# Antibody Fv designs against a bacterial MOSC domain-containing protein

Target, a bacterial MOSC domain-containing protein: MSGTITNIFIKSAVGGAMQPVNLAQALANKGLEGDANIGKRRRQVLLIEHETITEWGLAPGTVRENVTVRNLALAGLPEGTRLQVGSAVLEVTGDCAPCEFMDQLAAGLRAKSAGRRGTLCRVVTGGTFAIGELVGLAASVAAAG

Starting Fv, numbered sequentially along each chain: VH: QVQLQESGPGLVKPSETLSLTCTVSGFSVSSYNLHWVRQAPGKGLEWLGVILRSGVTHYNTPFTSRLTISVDTSKNQFSLKLSSVTAADTAVYYCARSVNFALDHWGQGTLVTVSS VL: EIVLTQSPDFQSVTPKEKVTITCRASQSILSRLHWYQQKPDQSPKLLIKHASTLESGIPSRFSGSGSGTDFTLTINSLEAEDAATYYCQQFGNLPLTFGQGTKLEIK

A model of the two together, with the target as the first chain:
């Protein structure tokens, strides 16, 4: 099962606005080039389902995600799960915990979004990806090869 | 051996549709992002667009209303259609594949002349 | 759209010389630039990826550097076969764009 990238966002500064882009570069063990979270250990790239954003009545980017994906369930994926994102390989490091920012977006959303506020990843293999590229569980590339 | 080869009519009349096919070997068209690039005589390279492995296309801004890129996986081919051509569309047309948006293999190019 | 401006447009060069070609982007593209060589009547050939990574099979006399808006292709000891037109290409954002080209000729 594969989803597709619907939106890509770069946070140019801590606490700054998310900047929409249609192409991004993942850097192994660092994150997205130009993103304020570059160099974090576990919080390098934040993914969320487009369907979840729509359910909450929000526009893509509003929850400050880096990559919005449709047609792929991300919530609940175990830590260590590998995702192919265009040419890049990401690894799930955990759920993004909601905080009071979510209630600022909509009353009660902090509680409603628990476990569904996004999927944190680190970059295992760098690569470039664009809006419209495939996202899916990385087939065990070595095992499939 | 990775190879790409353009084919199609070398002469197209103004207002008609330019149609080219890229036949590939040594890889599957479903496994790479695939591009068209053109070069007018004596001029530089102009990126026309890409079809991603997903089937999603991105076209350069001047061509969004006239350009269609498509894939035929059964024939291992991808194609370009450019509608409503003028003399300004006379160029050598290249197909190419990419990794990380680096065009690492190109066809030999085919000249298309738009003339009455 | 991101515009790439190369310098010089044309250069007459002597074998064994060090040659430098520049590419300037209209906005920061970080390191998201590739370089191509096109010999007369041939298709472009990928030389350098991501500003500085040499493509497999390309001679080590070629190197690339730069980031942000300013990029350089260097040929450390020019060979006669290096007479060609050189293009930079950005992948900082779509649409992809090329520089206008730099033509090198042997004196």
């Amino acid at each position: 099962m594969s989803g597709t990238i619907t939106n890509i966002f770069i946070k140019s500064a801590v606490g700054g606005a998310m900047q929409p882009v249609n192409l991004a570069q993942a850097l192994a063990n660092k994150g997205l080039e130009g993103d304020a979270n570059i160099g974090k250990r576990r919080r390098q790239v934040l993914l969320i389902e487009h369907e979840t954003i729509t359910e909450w009545g929000l526009a893509p980017g509003t929850v400050r995600e880096n990559v919005t994906v449709r047609n792929l369930a991300l919530a609940g994926l175990p830590e260590g799960t590998r995702l192919q994102v265009g040419s890049a390989v990401l690894e799930v490091t955990g759920d993004c915990a909601p905080c009071e920012f979510m209630d600022q977006l909509a009353a009660g959303l902090r509680a409603k979004s628990a476990g569904r506020r996004g999927t944190l990843c680190r970059v295992v293999t760098g690569g470039t990806f664009a809006i419209g590229e495939l996202v899916g569980l990385a087939a065990s590339v070595a095992a499939a090869g | 051996q990775v190879q790409l080869q353009e084919s199609g009519p070398g002469l197209v009349k103004p207002s008609e549709t330019l149609s080219l096919t890229c036949t590939v070997s040594g890889f599957s068209v479903s496994s790479y992002n695939l591009h068209w690039v053109r070069q007018a005589p004596g001029k530089g390279l102009e990126w026309l667009g890409v079809i991603l492995r997903s089937g999603v296309t991105h076209y350069n801004t001047p061509f969004t209303s006239r350009l269609t890129i498509s894939v035929d996986t059964s024939k291992n081919q991808f194609s370009l259609k450019l509608s409503s051509v003028t003399a300004a569309d006379t160029a050598v047309y290249y197909c190419a594949r990419s990794v990380n948006f680096a065009l690492d293999h190109w066809g030999q190019g085919t000249l298309v002349t738009v003339s009455s | 759209e991101i515009v790439l401006t190369q310098s010089p447009d044309f250069q007459s060069v002597t074998p064994k010389e060090k040659v430098t070609i520049t590419c300037r982007a209209s906005q920061s593209i970080l390191s998201r630039l590739h370089w191509y060589q096109q010999k007369p009547d041939q298709s472009p050939k990928l030389l350098i990826k991501h500003a500085s990574t040499l493509e497999s099979g390309i001679p080590s006399r070629f190197s690339g550097s730069g980031s942000g808006t300013d990029f350089t292709l260097t040929i450390n000891s020019l060979e006669a076969e290096d007479a060609a037109t050189y293009y930079c290409q950005q992948f900082g954002n779509l649409p992809l764009t090329f520089g206008q080209g730099t033509k090198l000729e042997i004196k």

All structures and effects on binding were computed from predicted interfaces, and none was measured.

## Round 1: heavy Glu33, light Lys32 and Tyr91

Glutamate went in place of heavy Asn33, which grazed target Glu133. Lysine replaced light Arg32, which lay against target Gln25 and held Glu33 by a salt bridge and a backbone hydrogen bond. Tyrosine replaced light Phe91, which rested on target Thr128.

The variant ranked worse than the starting design, which remained the parent. Heavy Glu33 found no steady partner, light Lys32 only packed against target Glu33, and light Tyr91 met target Leu23 and hydrogen-bonded to Gln25. The lost salt bridge may have contributed.

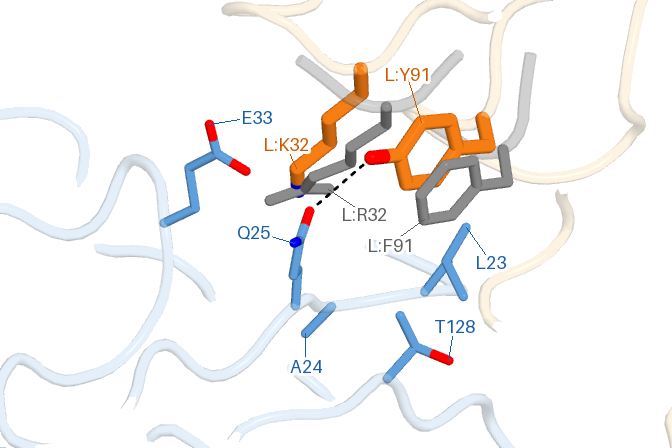
Light Lys32 and Tyr91 (orange) in place of Arg32 and Phe91 (gray), with target Gln25, Glu33 and Thr128 (blue). Dashes in these pictures mark polar contacts in a single prediction; the description keeps to bonds found in a majority of the models.

## Round 2: heavy Ile56, light His32 and Met92

Isoleucine was tried in place of heavy Val56, which touched target Gly132. Histidine replaced light Arg32, the partner of target Glu33, and methionine replaced light Gly92, which skimmed target Leu23. This ranked far worse. The complex could not be modelled confidently, so no contacts explained the drop.

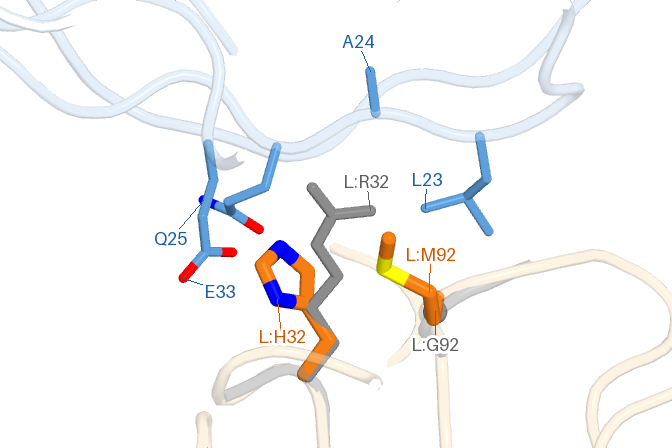
Light His32 and Met92 overlaid on the parent's pose, near target Leu23 and Glu33.

## Round 3: heavy Thr54, light Pro96

Threonine went in place of heavy Ser54, which hydrogen-bonded to the target's Gly132 backbone and touched Leu134. Proline replaced light Leu96, marginally in contact with target Leu23. The pair ranked worse. Thr54 kept serine's contacts and added target Glu133, while Pro96 had no lasting contact. Proline may have strained its loop, since the contacts offered little explanation.

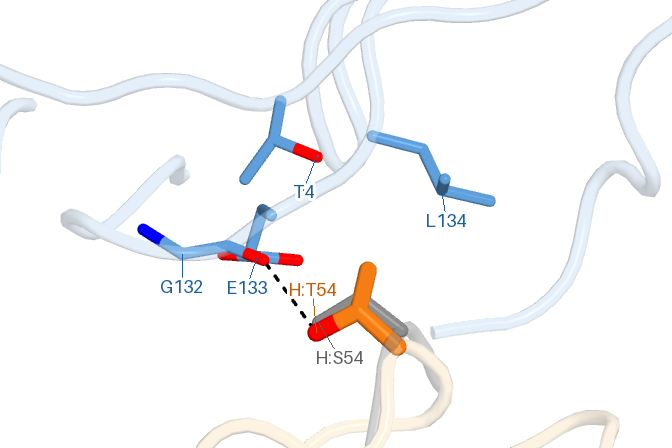
Threonine in place of heavy Ser54, with target Gly132, Glu133 and Leu134.

## Round 4: heavy Asn52, light Arg31

This round put asparagine in place of heavy Leu52, which covered target Gly132 and Glu133, and arginine in place of light Ser31, which brushed target Glu33. It ranked far worse. Asn52 kept only the Glu133 contact, and Arg31 stayed peripheral. A polar amide probably covered Gly132 less well than leucine, though neither swap was tested alone.

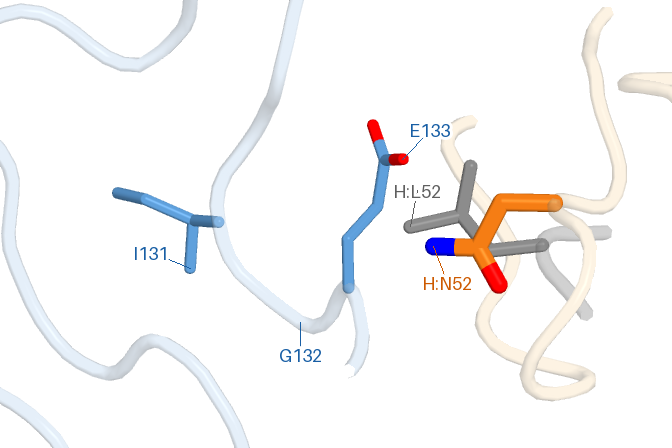
Asparagine in place of heavy Leu52, with target Gly132 and Glu133.

## Round 5: heavy Gly54 and Asp100

Glycine went in place of heavy Ser54, beside target Gly132 and Leu134. Aspartate replaced heavy Asn100, which hydrogen-bonded to target Ser87 and the Thr128 backbone.

The design ranked better and became the parent. Asp100 kept those bonds and added one to the Thr128 side chain, Gly54 made little contact, and light Ser31 now bonded to target Glu33. A carboxylate accepts hydrogen bonds well from hydroxyls, which plausibly outweighed losing serine's contacts.

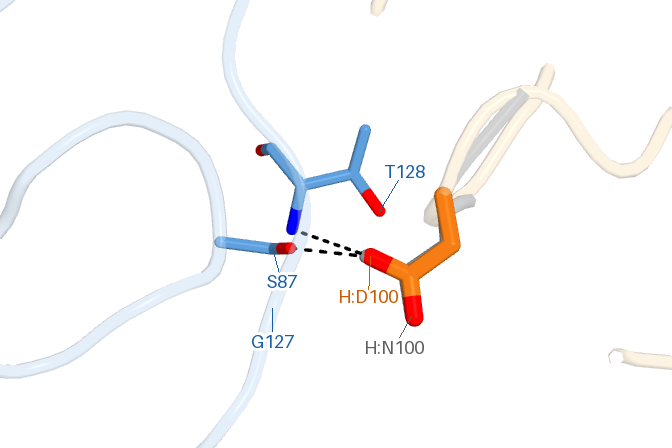
Aspartate in place of heavy Asn100, with target Ser87 and Thr128.

## Round 6: heavy Ile101, light Val94

Isoleucine stood in place of heavy Phe101, which lay across target Leu23, Thr128 and Ala130. Valine replaced light Leu94, which met target Asn22 and Leu23. The result ranked worse. Val94 preserved leucine's contacts, but Ile101 reached only Leu23, suggesting that this patch needed a broader side chain.

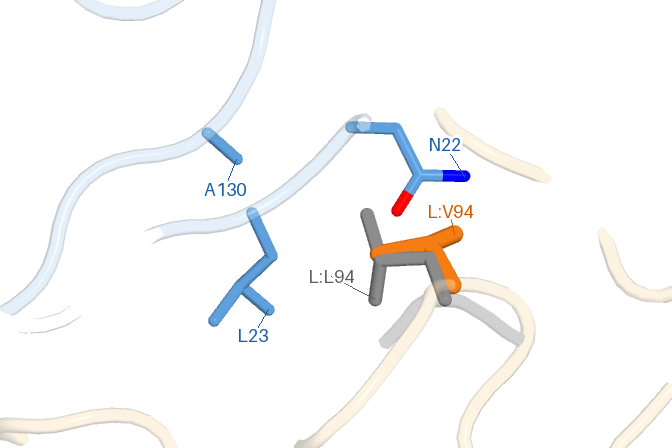
Valine in place of light Leu94, with target Asn22, Leu23 and Ala130.

## Round 7: heavy Leu100, light Phe93

Leucine went in place of heavy Asp100, the partner of target Ser87 and Thr128, and phenylalanine in place of light Asn93, which bonded to the target's Asn22 backbone. These swaps ranked far worse and gave no reliable binding geometry. One possible cause was that neither new side chain could hydrogen-bond.

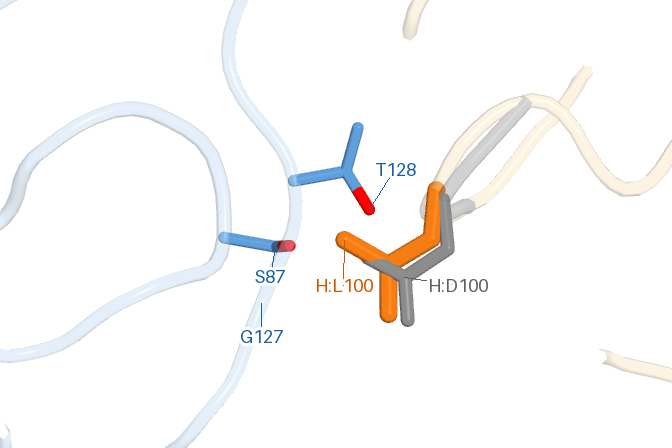
Leucine in place of heavy Asp100, overlaid on the parent's pose, with target Ser87 and Thr128.

## Round 8: heavy Trp54 and Thr56

Tryptophan was tried in place of heavy Gly54, which just reached target Leu134, with threonine in place of heavy Val56, which sat on target Gly132. The variant ranked worse. Trp54 leaned on Leu134 and Thr56 added a hydrogen bond to the Gly132 backbone, so the contacts did not account for the decline.

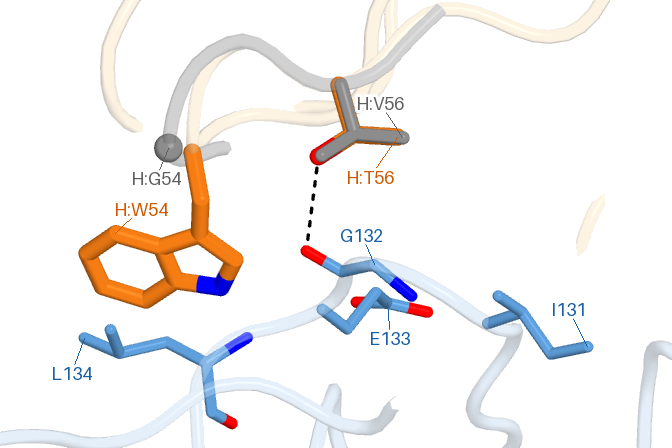
Heavy Trp54 and Thr56 in place of Gly54 and Val56, with target Gly132 and Leu134.

## Round 9: light Lys32 and Ser93

Lysine went in place of light Arg32, which engaged target Gln25 and Glu33, and serine in place of light Asn93, bonded to the target's Asn22 backbone. The pair ranked far worse. Lys32 kept the salt bridge but lost the bond to the Glu33 backbone, and Ser93 hardly reached the target. Keeping the charge apparently could not offset the missing hydrogen bonds.

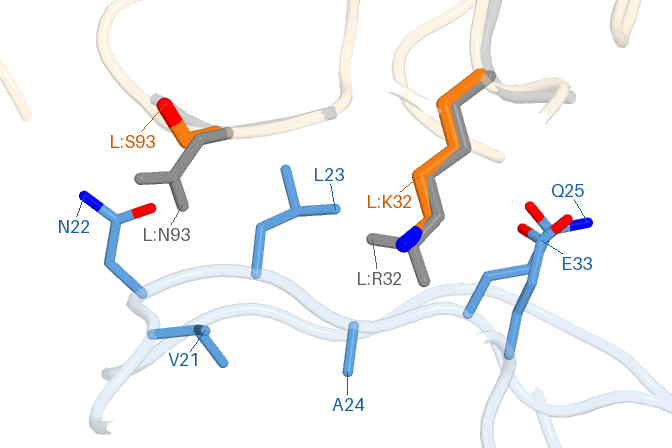
Light Lys32 and Ser93 in place of Arg32 and Asn93, with target Asn22, Gln25 and Glu33.

## Round 10: light Asn92 and Phe94

Asparagine stood in place of light Gly92, at the edge of target Leu23. Phenylalanine replaced light Leu94, which touched target Asn22 and Leu23 and bonded to Asn22 through its own backbone.

This ranked better, and both swaps were carried forward. Phe94 lost the backbone bond but extended to target Ala130, while Asn92 stayed marginal. Light Arg32 gained a bond to the target's Leu23 backbone, and light Asn93 switched to the side chain of target Asn22. Wider hydrophobic cover or a resettled loop may have helped.

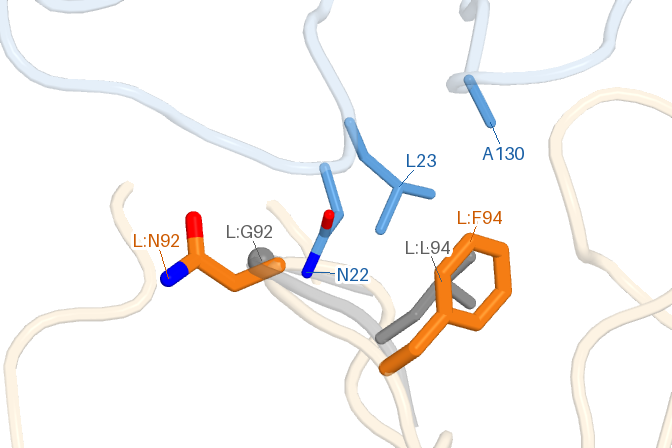
Light Asn92 and Phe94 in place of Gly92 and Leu94, with target Asn22, Leu23 and Ala130.

## Round 11: heavy Arg33, light Glu94

Arginine went in place of heavy Asn33, which grazed target Glu133, and glutamate in place of light Phe94, which covered target Asn22, Leu23 and Ala130. The combination ranked far worse. Arg33 formed a salt bridge with Glu133 and hydrogen-bonded to target Thr128, but Glu94 retained only Leu23. Placing a charge on that hydrophobic patch probably outweighed any gain.

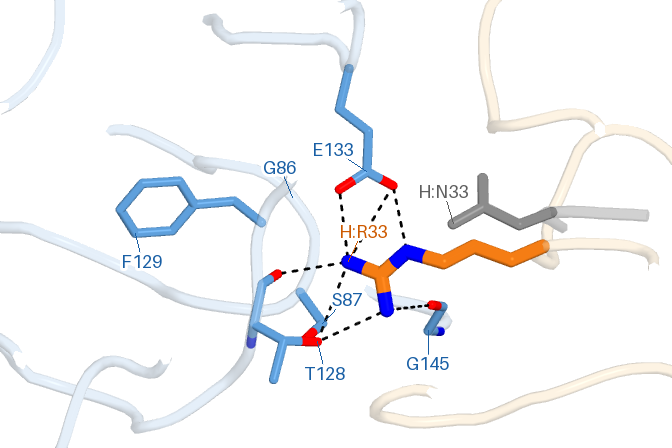
Arginine in place of heavy Asn33, with target Thr128 and Glu133.

## Round 12: heavy Ser54 and Asn100, light Leu94

Serine returned in place of heavy Gly54, near target Leu134, and asparagine in place of heavy Asp100, bonded to target Ser87 and Thr128. Leucine replaced light Phe94, on target Asn22, Leu23 and Ala130.

The reversion ranked far worse. All three resumed their original contacts, while light Ser31 lost its bonds to target Glu33 and light Arg32 its bond to target Leu23. This suggested that Asp100, Phe94 or both had mattered.

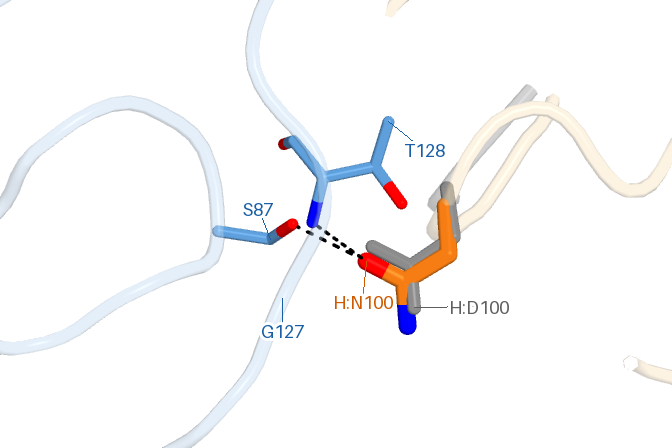
Asparagine in place of heavy Asp100, with target Ser87 and Thr128.

## Round 13: heavy Arg33 and Ser54, light Tyr91

Arginine went in place of heavy Asn33 and serine in place of heavy Gly54, which skimmed target Glu133 and Leu134 respectively. Tyrosine replaced light Phe91, which had rested on target Thr128 in the starting design.

The trio ranked better and became the parent. Arg33 formed a salt bridge with target Glu133 and hydrogen-bonded to Thr128 and the Gly145 backbone. Ser54 regained its bond to target Gly132, and Tyr91 bonded to target Gln25. The added polar contacts likely helped, but each swap had also appeared in a poorer variant, so none earned sole credit.

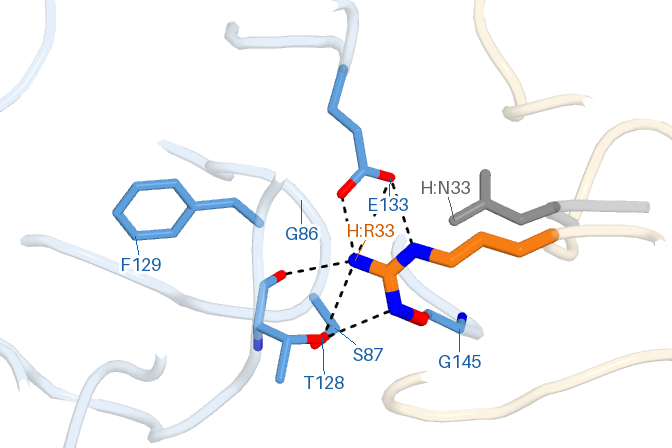
Arginine in place of heavy Asn33, with target Thr128, Glu133 and Gly145.

## Round 14: heavy Leu31 and Thr33

Leucine was tried in place of heavy Ser31, which brushed target Ala144 and Gly145, and threonine in place of heavy Arg33, which linked target Thr128, Glu133 and Gly145. The design ranked worse. Leu31 made no stable contact and Thr33 scarcely met Glu133, presumably lacking arginine's reach and charge.

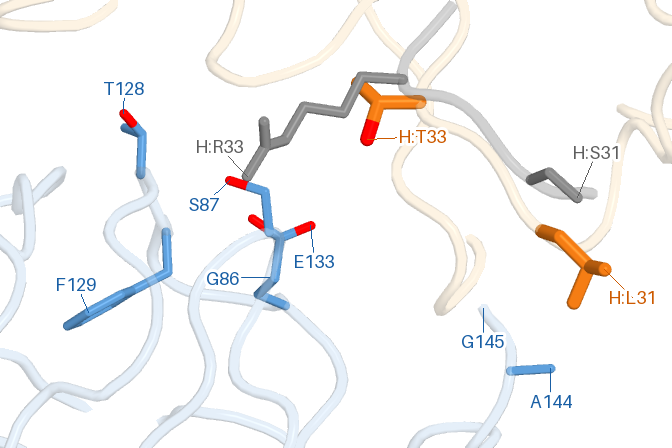
Heavy Leu31 and Thr33 in place of Ser31 and Arg33, with target Thr128, Glu133 and Gly145.

## Round 15: heavy Arg100 and Leu101

Arginine went in place of heavy Asp100, bonded to target Ser87 and Thr128, and leucine in place of heavy Phe101, on target Leu23 and Thr128. Together they ranked far worse. Leu101 kept the ring's partners, but Arg100 turned toward target Gln25 and Gly127. A long, positive side chain seemed ill suited to the hydroxyls that aspartate had held.

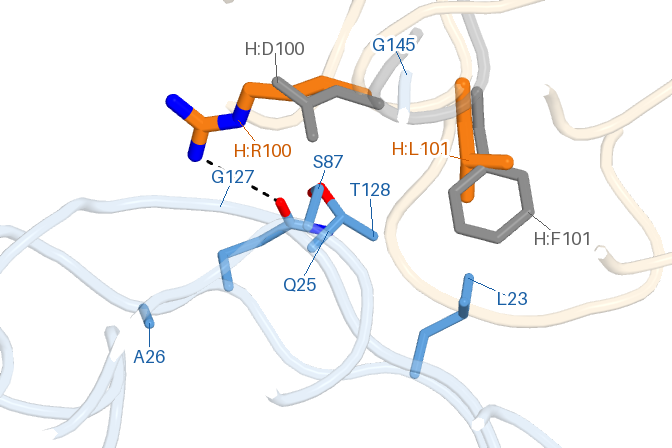
Heavy Arg100 and Leu101 in place of Asp100 and Phe101, with target Leu23, Gln25, Ser87 and Thr128.

## Round 16: heavy Leu33, light His31

Leucine stood in place of heavy Arg33, the partner of target Thr128, Glu133 and Gly145. Histidine replaced light Ser31, which hydrogen-bonded to target Glu33. This variant ranked worse. His31 preserved serine's bonds whereas Leu33 only grazed Glu133, making the loss of arginine the likelier cause.

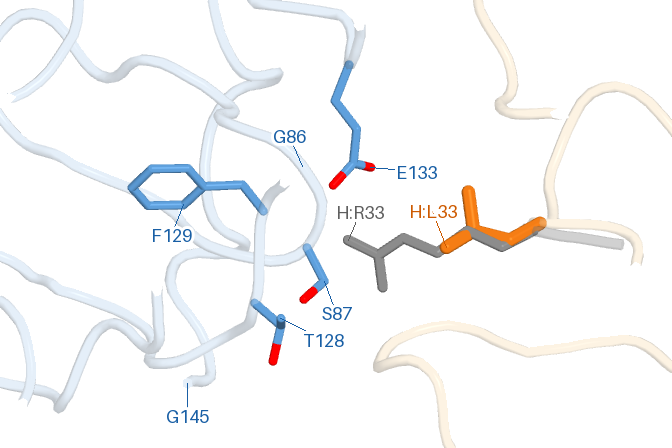
Leucine in place of heavy Arg33, with target Thr128, Glu133 and Gly145.

## Round 17: heavy Ser33, light Lys32

Serine went in place of heavy Arg33, paired with target Glu133, and lysine in place of light Arg32, which engaged target Leu23, Ala24 and Glu33. The result ranked far worse. Ser33 had no persistent contact, and Lys32 kept only the bond to the Leu23 backbone. Losing salt bridges on both chains probably drove the drop.

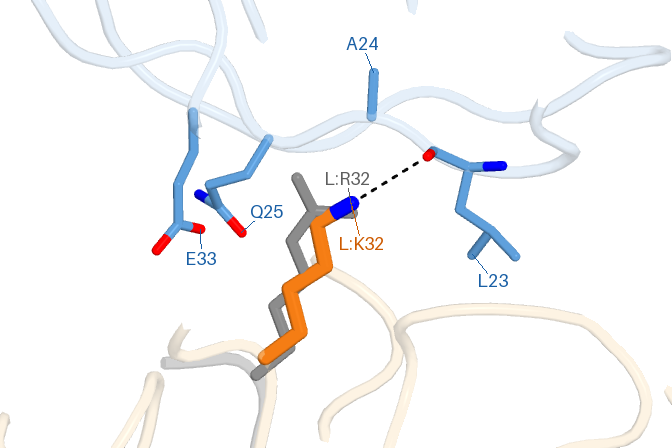
Lysine in place of light Arg32, with target Leu23, Ala24 and Glu33.

## The final design: heavy Arg33 and Asp100, light Tyr91, Asn92 and Phe94

The round 13 design was the best overall, ranking far better than the start, with a confidently predicted interface.

Final Fv: VH: QVQLQESGPGLVKPSETLSLTCTVSGFSVSSYRLHWVRQAPGKGLEWLGVILRSGVTHYNTPFTSRLTISVDTSKNQFSLKLSSVTAADTAVYYCARSVDFALDHWGQGTLVTVSS VL: EIVLTQSPDFQSVTPKEKVTITCRASQSILSRLHWYQQKPDQSPKLLIKHASTLESGIPSRFSGSGSGTDFTLTINSLEAEDAATYYCQQYNNFPLTFGQGTKLEIK

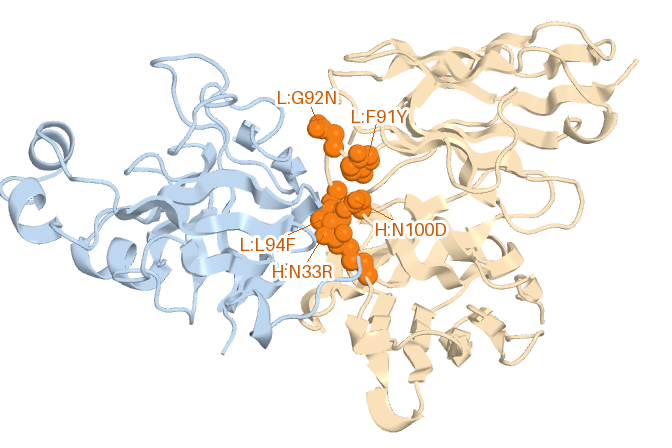
The final complex, with the target pale blue, the binder pale orange and side chains that differ from the start as orange spheres.

## What this target wants

The predictions favored arginine at heavy 33 and light 32, each pairing with a target glutamate (Glu133 and Glu33 respectively) while also hydrogen-bonding to backbone. At heavy 100 they favored a short acceptor, preferably aspartate, for target Ser87 and Thr128.

The preferred hydrophobic cover came from heavy Phe101 and light Phe94 around target Leu23, and from heavy Leu52 and Val56 over target Gly132. Light Tyr91 and Asn93 supplied hydrogen bonds to target Gln25 and Asn22, and heavy 54 was small, either serine or glycine, in every parent.

The predictions argued against replacing either arginine, even with lysine at light 32. They also disfavored leucine or arginine at heavy 100, smaller side chains at heavy 101, a polar residue at heavy 52 and an acid at light 94. Because swaps always came in groups, each of these preferences remained an inference.